# Mutating a minibinder against allophanate hydrolase 2 subunit 1

The target is allophanate hydrolase 2 subunit 1 from Bacillales.

Target sequence: MHPFDPLSDIALHVVERLKAYMRVIERFLDDHVEEQLVEIPVHYGGKDGPDLIPLAEEKGLTPDEVIELHSSTVYTVAMIGFMPGFPYLEGLPDILASTRLPVPRLKVPAGSVGIGGSQTGLYPFESPGGWRIIGRTDAVLFDVRRNPPARFKMGDRVRFIPVKK

Starting binder: SRERRERRIIEEFLEDALETARIYKALPEEGDPEAEYKIRQAKLTLEPTLFNIPKFLVYRARRRRRR

Co-folded model of the target and the binder:
């Protein structure tokens, strides 16, 4: 007799997958990784960055000041996760740190550049999400035909280059 | 502390993954004809998070040893 309990089923799955990955994860780490600087062109604001103006207003900054602060910083990829190839970037200026949207968007476009908490990052694929979206890139962030398929890896440095459409 | 900062990074990562899972894959109710599908999709949505938490932990532990 097995009662219907989807939460317990998912919890068991989580425990078993974490155990399995811990046993083998060192095989997937690259101990000889050279850090690279990745420059990403970004169209800030407008339809591509719907949260730029509201975020600037919350911070007492102009949109151009937000762009300058965000793009003049060289970030470090702290972790790849959430979705394949999504980089969590460290180094965001403290003034730009922002809580997630109270109601997440159902469709954040692929290439969207966002701020979530004290980090910035980019959505490789269309996804729901609650990060503040300040711009978008046409750069390919994940491509299964490449080796490796993700544009970013832990330890890489990232700089955003403002561009006009 | 360093341990607390690393925990915060993991917590933010988990928060994003859980937010997405809640949006895509609400848990099915008993009798839902799509129950198996919904449970499978929730598991698949979590899989990248489950892989990357161990990777982050080992990566950070190796960096601490080099100091």
């Amino acid at each position: 007799m097995h009662p219907f309990d989807p939460l317990s089923d998912i919890a068991l799955h989580v425990v078993e997958r974490l155990k399995a990955y811990m046993r083998v994860i060192e095989r997937f780490l690259d101990d000889h990784v050279e850090e690279q600087l990745v420059e990403i062109p970004v169209h800030y604001g407008g339809k591509d960055g719907p949260d730029l103006i509201p975020l600037a207003e919350e911070k007492g900054l102009t949109p151009d000041e937000v762009i300058e602060l965000h793009s003049s910083t060289v970030y470090t990829v702290a972790m790849i996760g959430f979705m394949p190839g999504f980089p969590y970037l460290e180094g965001l200026p403290d003034i730009l740190a922002s809580t997630r949207l109270p109601v997440p968007r159902l469709k954040v476009p692929a290439g969207s550049v966002g701020i979530g908490g004290s980090q910035t990052g980019l959505y490789p694929f269309e996804s729901p999400g609650g990060w503040r979206i300040i711009g978008r890139t046409d750069a390919v962030l994940f491509d299964v035909r490449r080796n490796p398929p993700a544009r970013f890896k832990m330890g890489d440095r990232v700089r955003f280059i403002p561009v006009k459409k | 502390s360093r341990e607390r900062r690393e925990r915060r990074i993991i917590e933010e990562f988990l928060e994003d993954a859980l937010e997405t899972a809640r949006i895509y894959k609400a848990l099915p109710e008993e009798g839902d004809p799509e129950a198996e599908y919904k449970i499978r999709q929730a598991k698949l949505t979590l899989e990248p998070t489950l892989f990357n938490i161990p990777k982050f932990l080992v990566y950070r532990a190796r960096r601490r040893r080099r100091r």

All structures and binding outcomes here come from computation, not experiment.

## 1. What comes of arginine in place of the binder's Glu15 and leucine in place of its Lys43?

The starting design has no reliable pose, so neither residue has known contacts. The pair brings a predicted loss and is dropped. The variant cannot be placed reliably either, leaving the cause unclear.

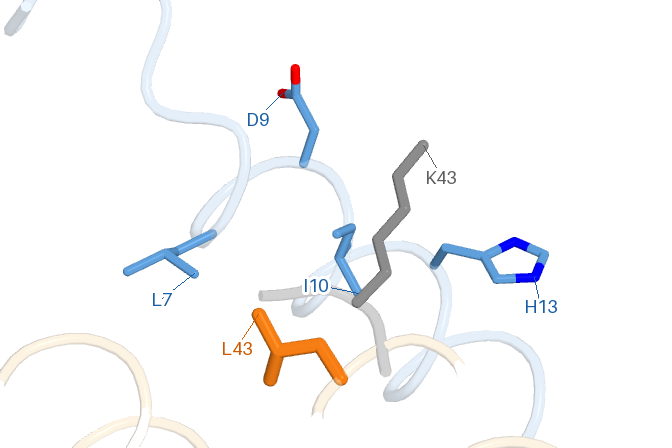
Leucine in place of Lys43 near target Leu7, Asp9, Ile10 and His13, with the old side chain gray, the new one orange and target residues blue. Here and below, any dashes link polar atoms that lie close in one sampled model; the description keeps to bonds found in a majority of the models.

## 2. What about glutamate in place of the binder's Asp16 and histidine in place of its Lys43?

These sit on the first and second helices respectively, with no established partners. The mutations are expected to reduce affinity, so the starting design stays. Without a dependable pose, no contact explains why.

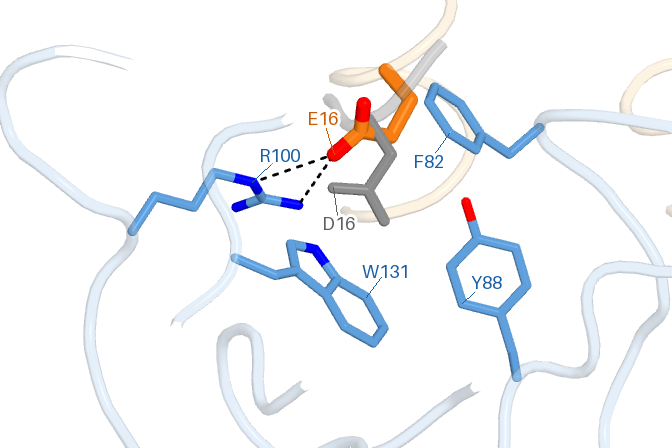
Glutamate in place of Asp16, with target Phe82, Tyr88, Arg100 and Trp131.

## 3. How does histidine fare in place of the binder's Leu46?

This second-helix leucine also has no assignable contacts. The result is a predicted loss, and leucine stays. The pose remains too uncertain to offer a reason.

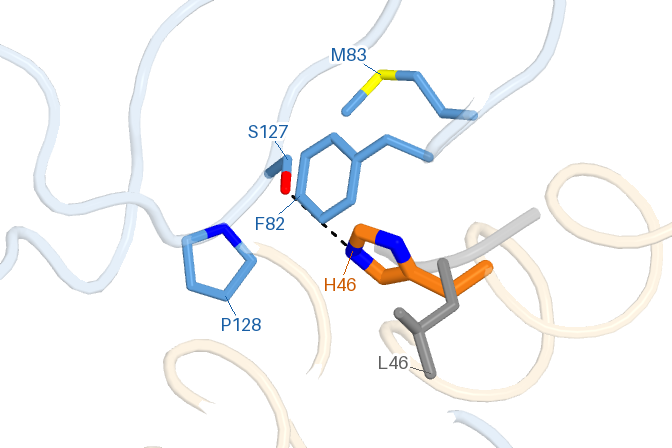
Histidine in place of Leu46, the old binder overlaid on the new pose, with target Phe82, Met83, Ser127 and Pro128.

## 4. What does alanine do in place of the binder's Phe13?

The partners of this first-helix ring are unknown. The mutation gives a predicted gain and becomes the best design so far. A credible pose emerges, with Ala13 against target Tyr88, suggesting that phenylalanine is too bulky to let the helix settle there.

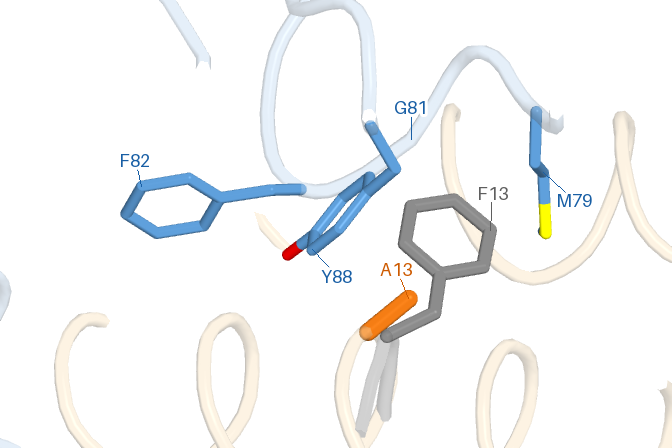
Alanine in place of Phe13, with target Met79, Gly81, Phe82 and Tyr88.

## 5. What happens with tryptophan in place of the binder's Ala21?

This first-helix alanine only grazes target Leu7. Predicted affinity is essentially unchanged, and alanine stays. Tryptophan finds no lasting partner, so its bulk apparently adds nothing, while binder Thr20 and Arg22 lose contacts.

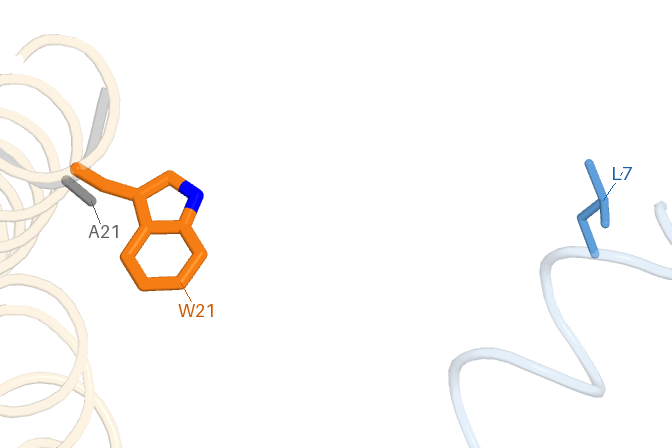
Tryptophan in place of Ala21, with target Leu7.

## 6. How do glutamine in place of the binder's Tyr24 and phenylalanine in place of its Leu50 fare?

Tyr24 rests on target Pro128, and Leu50 on target Val14. A large predicted loss rules the pair out. The pose becomes unreliable, perhaps from removing a ring that suits proline, perhaps from crowding Val14.

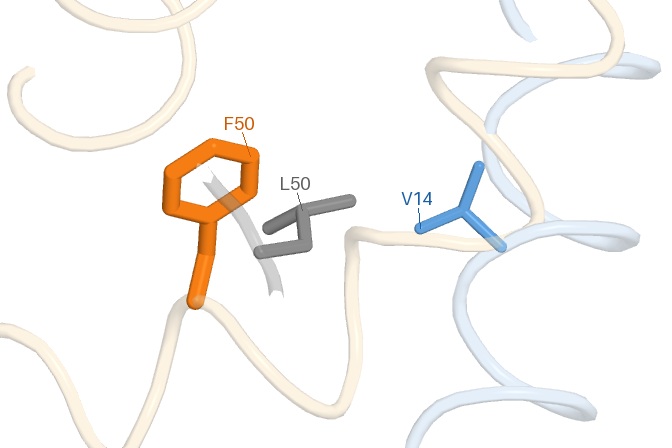
Phenylalanine in place of Leu50, overlaid on the earlier pose, with target Val14.

## 7. What follows from lysine in place of the binder's Ala17?

Ala17 lies against Phe82 in a target loop. Lysine is expected to reduce affinity sharply and is discarded. No dependable pose remains, possibly because a flexible, charged chain suits this nonpolar spot poorly.

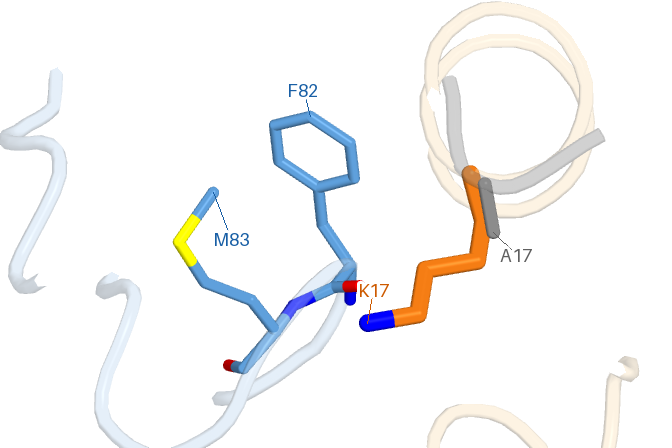
Lysine in place of Ala17, overlaid on the earlier pose, with target Phe82 and Met83.

## 8. What about glutamate in place of the binder's Arg8 and valine in place of its Ile23?

Arg8 has no stable partner, while Ile23 touches target Pro104 and Pro128. The pair yields a large predicted gain, and both carry forward.

Val23 keeps both prolines, and Glu8 brushes target Ser118 and Gln119. Binder Glu12 and Glu15 now reach target Arg100, although binder Thr20 and Arg22 lose contacts. Less positive charge may help the helix approach Arg100, but neither mutation is tested alone.

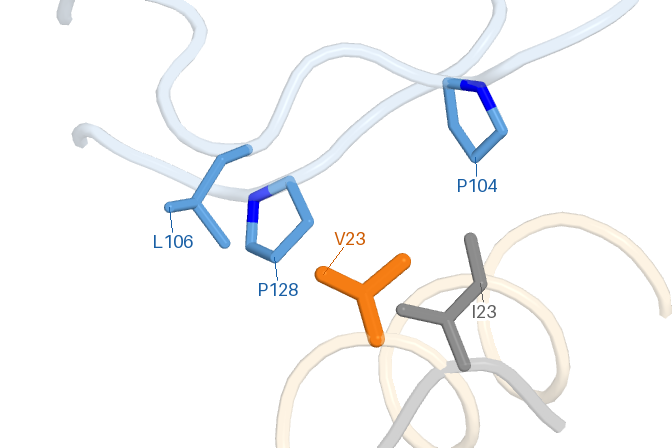
Valine in place of Ile23, with target Pro104, Leu106 and Pro128.

## 9. How does arginine fare in place of the binder's Ala42?

This second-helix alanine touches target Ile10. The outcome is a predicted loss, so alanine stays. Arginine holds no steady contact, and the binder loses packing on target Pro6, Leu7 and Met79. The long side chain may disturb how the binder sits.

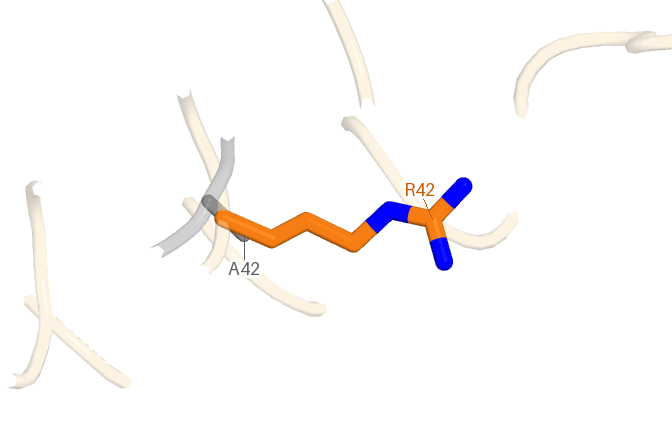
Arginine in place of Ala42, the old binder overlaid on the new pose, with no target residue close enough to draw.

## 10. What comes of histidine in place of the binder's Ala17 and glutamine in place of its Leu27?

Ala17 now only skims target Phe82, and Leu27 rests on target Leu7. Together the mutations are expected to enhance affinity, and both are kept.

His17 packs against Phe82, and Gln27 meets target Leu106. Binder Glu19, Thr20 and Thr49 gain contacts, while those with target Pro6 and Asp9 disappear. A compact ring may suit Phe82 better than lysine does, though the credit cannot be divided between the mutations.

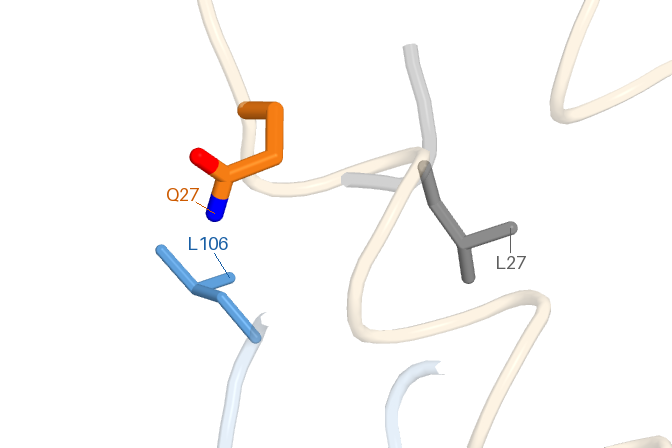
Glutamine in place of Leu27, the old binder overlaid on the new pose, with target Leu106.

## 11. What happens with aspartate in place of the binder's Asn52 and glutamate in place of its Lys55?

Asn52 hydrogen-bonds to the backbone of target Ile80, and Lys55 lies along target Ile25, Leu29 and Met154. The predicted loss is large, and both are dropped. The pose turns uncertain. Aspartate cannot donate a hydrogen bond as asparagine can, and glutamate offers less nonpolar length than lysine, so either could be responsible.

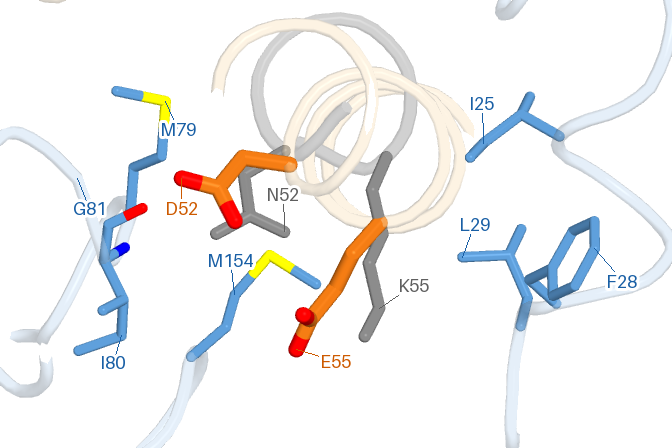
Aspartate in place of Asn52 and glutamate in place of Lys55, overlaid on the earlier pose, with target Ile25, Leu29, Ile80 and Met154 among those drawn.

## 12. What does glycine do in place of the binder's Pro28?

This proline, late in the first helix, has no lasting target contact. Glycine brings a predicted gain and joins the best design so far. It has no steady partner either, so contacts do not explain the result; added backbone freedom is one possibility.

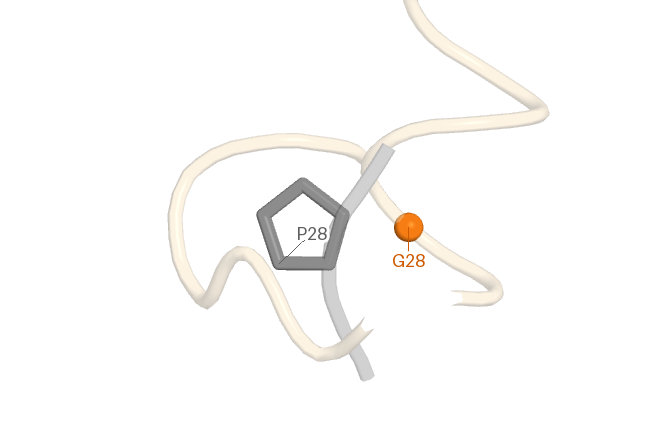
Glycine in place of Pro28, with no target residue close enough to draw.

## 13. How do alanine in place of the binder's Thr20 and aspartate in place of its Asn52 fare?

Thr20 touches target Phe82 and Pro128, while Asn52 bonds to the target's Ile80 backbone. The pair is expected to reduce affinity greatly and is set aside.

Ala20 retains only Pro128, Asp52 loses the bond, and neighboring binder Ile53 leaves target Met79. Aspartate here features in two large predicted losses, which casts suspicion on it without isolating it.

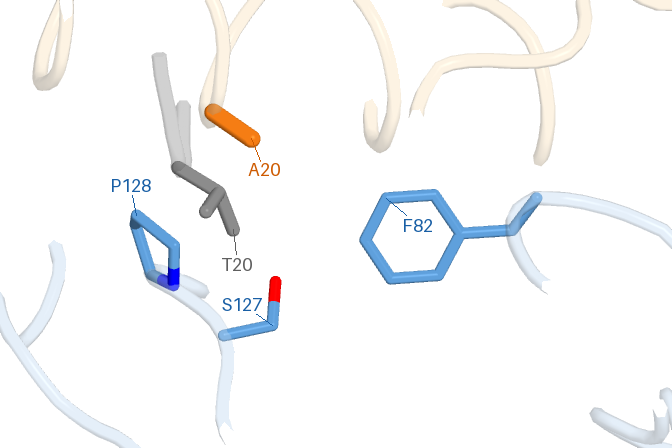
Alanine in place of Thr20, with target Phe82, Ser127 and Pro128.

## 14. What about tyrosine in place of the binder's Ile39 and arginine in place of its Ala42?

Neither residue steadily touches the target at this stage. A large predicted loss follows, and neither mutation is kept.

Tyr39 finds no partner. Arg42 bonds to the backbone of target Phe82, but the pose shifts, and binder Glu8, His17 and Glu19 lose contacts. The added bulk may cost more than one new bond repays.

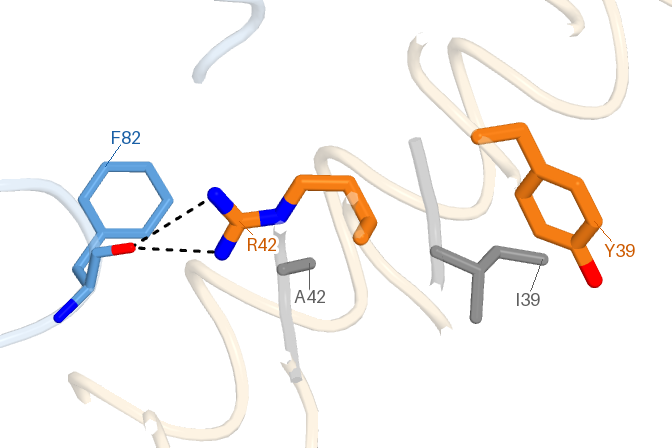
Tyrosine in place of Ile39 and arginine in place of Ala42, with target Phe82.

## 15. What follows from lysine in place of both Tyr59 and Arg62 in the binder?

Tyr59 hydrogen-bonds to target Glu35 and touches Met154. Arg62 rests on target Leu29 and forms a salt bridge with Asp31. The lysines are expected to reduce affinity markedly and are discarded.

Neither holds a steady contact, and the binder shifts. Positive charge alone seems unable to replace the ring and the branched arginine tip, though their separate roles are untested.

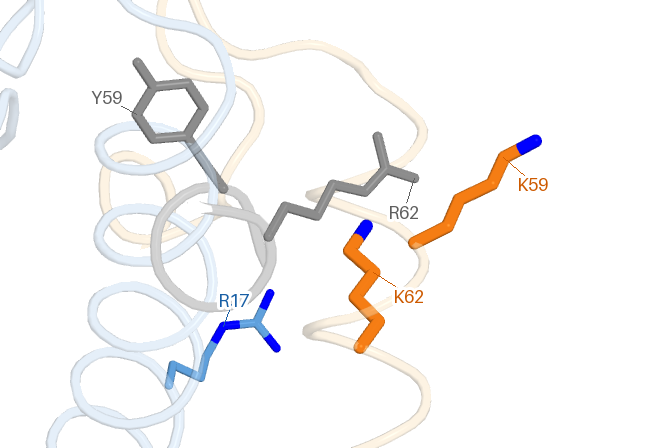
Lysine in place of Tyr59 and Arg62, the old binder overlaid on the new pose, with target Arg17.

## 16. What happens with serine in place of both Glu12 and Ala13 in the binder?

Glu12 engages target Arg100 through a salt bridge and a backbone hydrogen bond, and touches target Gly116 and Trp131. Ala13 rests on target Tyr88. Predicted affinity holds about level, so the best design so far stays.

Ser12 keeps the backbone bond and adds a hydrogen bond to target Gln119, perhaps offsetting the lost salt bridge. Ser13, still small, stays against Tyr88.

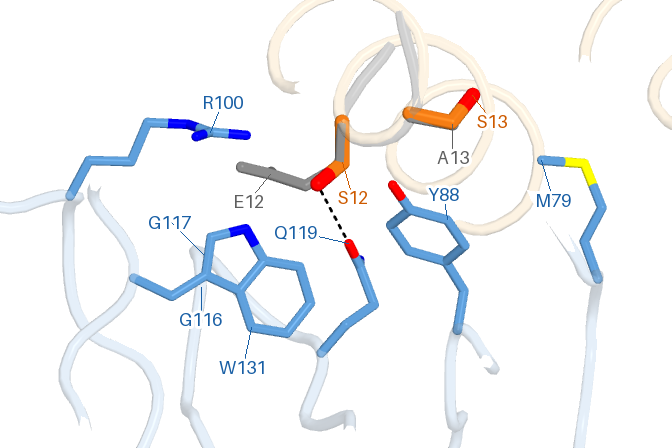
Serine in place of Glu12 and Ala13, with target Tyr88, Arg100, Gln119 and Trp131 among those drawn.

## What does this target want from a binder?

The best design overall comes from round 12 and carries Glu8, Ala13, His17, Val23, Gln27 and Gly28. It shows a large predicted gain over the start and a confidently modelled interface.

Final binder: SRERREREIIEEALEDHLETARVYKAQGEEGDPEAEYKIRQAKLTLEPTLFNIPKFLVYRARRRRRR

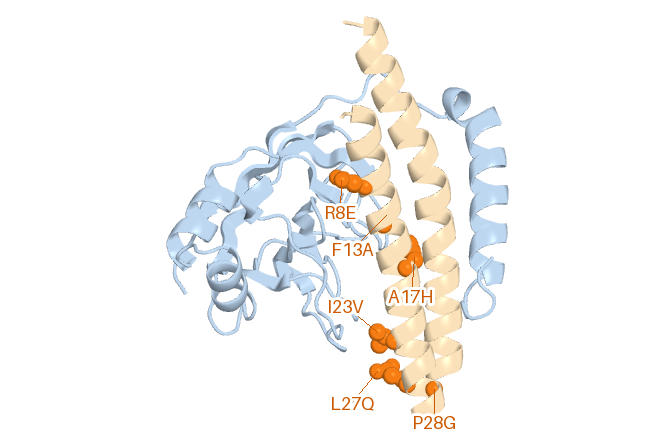
The final complex, target pale blue and binder pale orange, with side chains that differ from the start as orange spheres.

On the binder's first helix, the predictions favor a small residue at 13 against target Tyr88, and compact His17 and Thr20 against target Phe82. Binder Val23 and Tyr24 cover target Pro128. Acidic Glu12, Asp16 and Glu19 pair with target Arg100, although the salt bridge from position 12 appears replaceable.

On the second helix, nonpolar Leu50, Phe51, Ile53, Pro54 and Val58 cover the target patch around Leu18, Tyr21 and Ile25, though most are never varied. The predictions favor keeping binder Asn52 for its backbone bond, Lys55 for its long chain, and Tyr59 and Arg62 for target Glu35 and Asp31.

They disfavor phenylalanine at binder position 13, lysine at 17, proline at 28 and arginine at 42. On the evidence of paired mutations only, they also argue against acids at 52 and 55 and lysines at 59 and 62.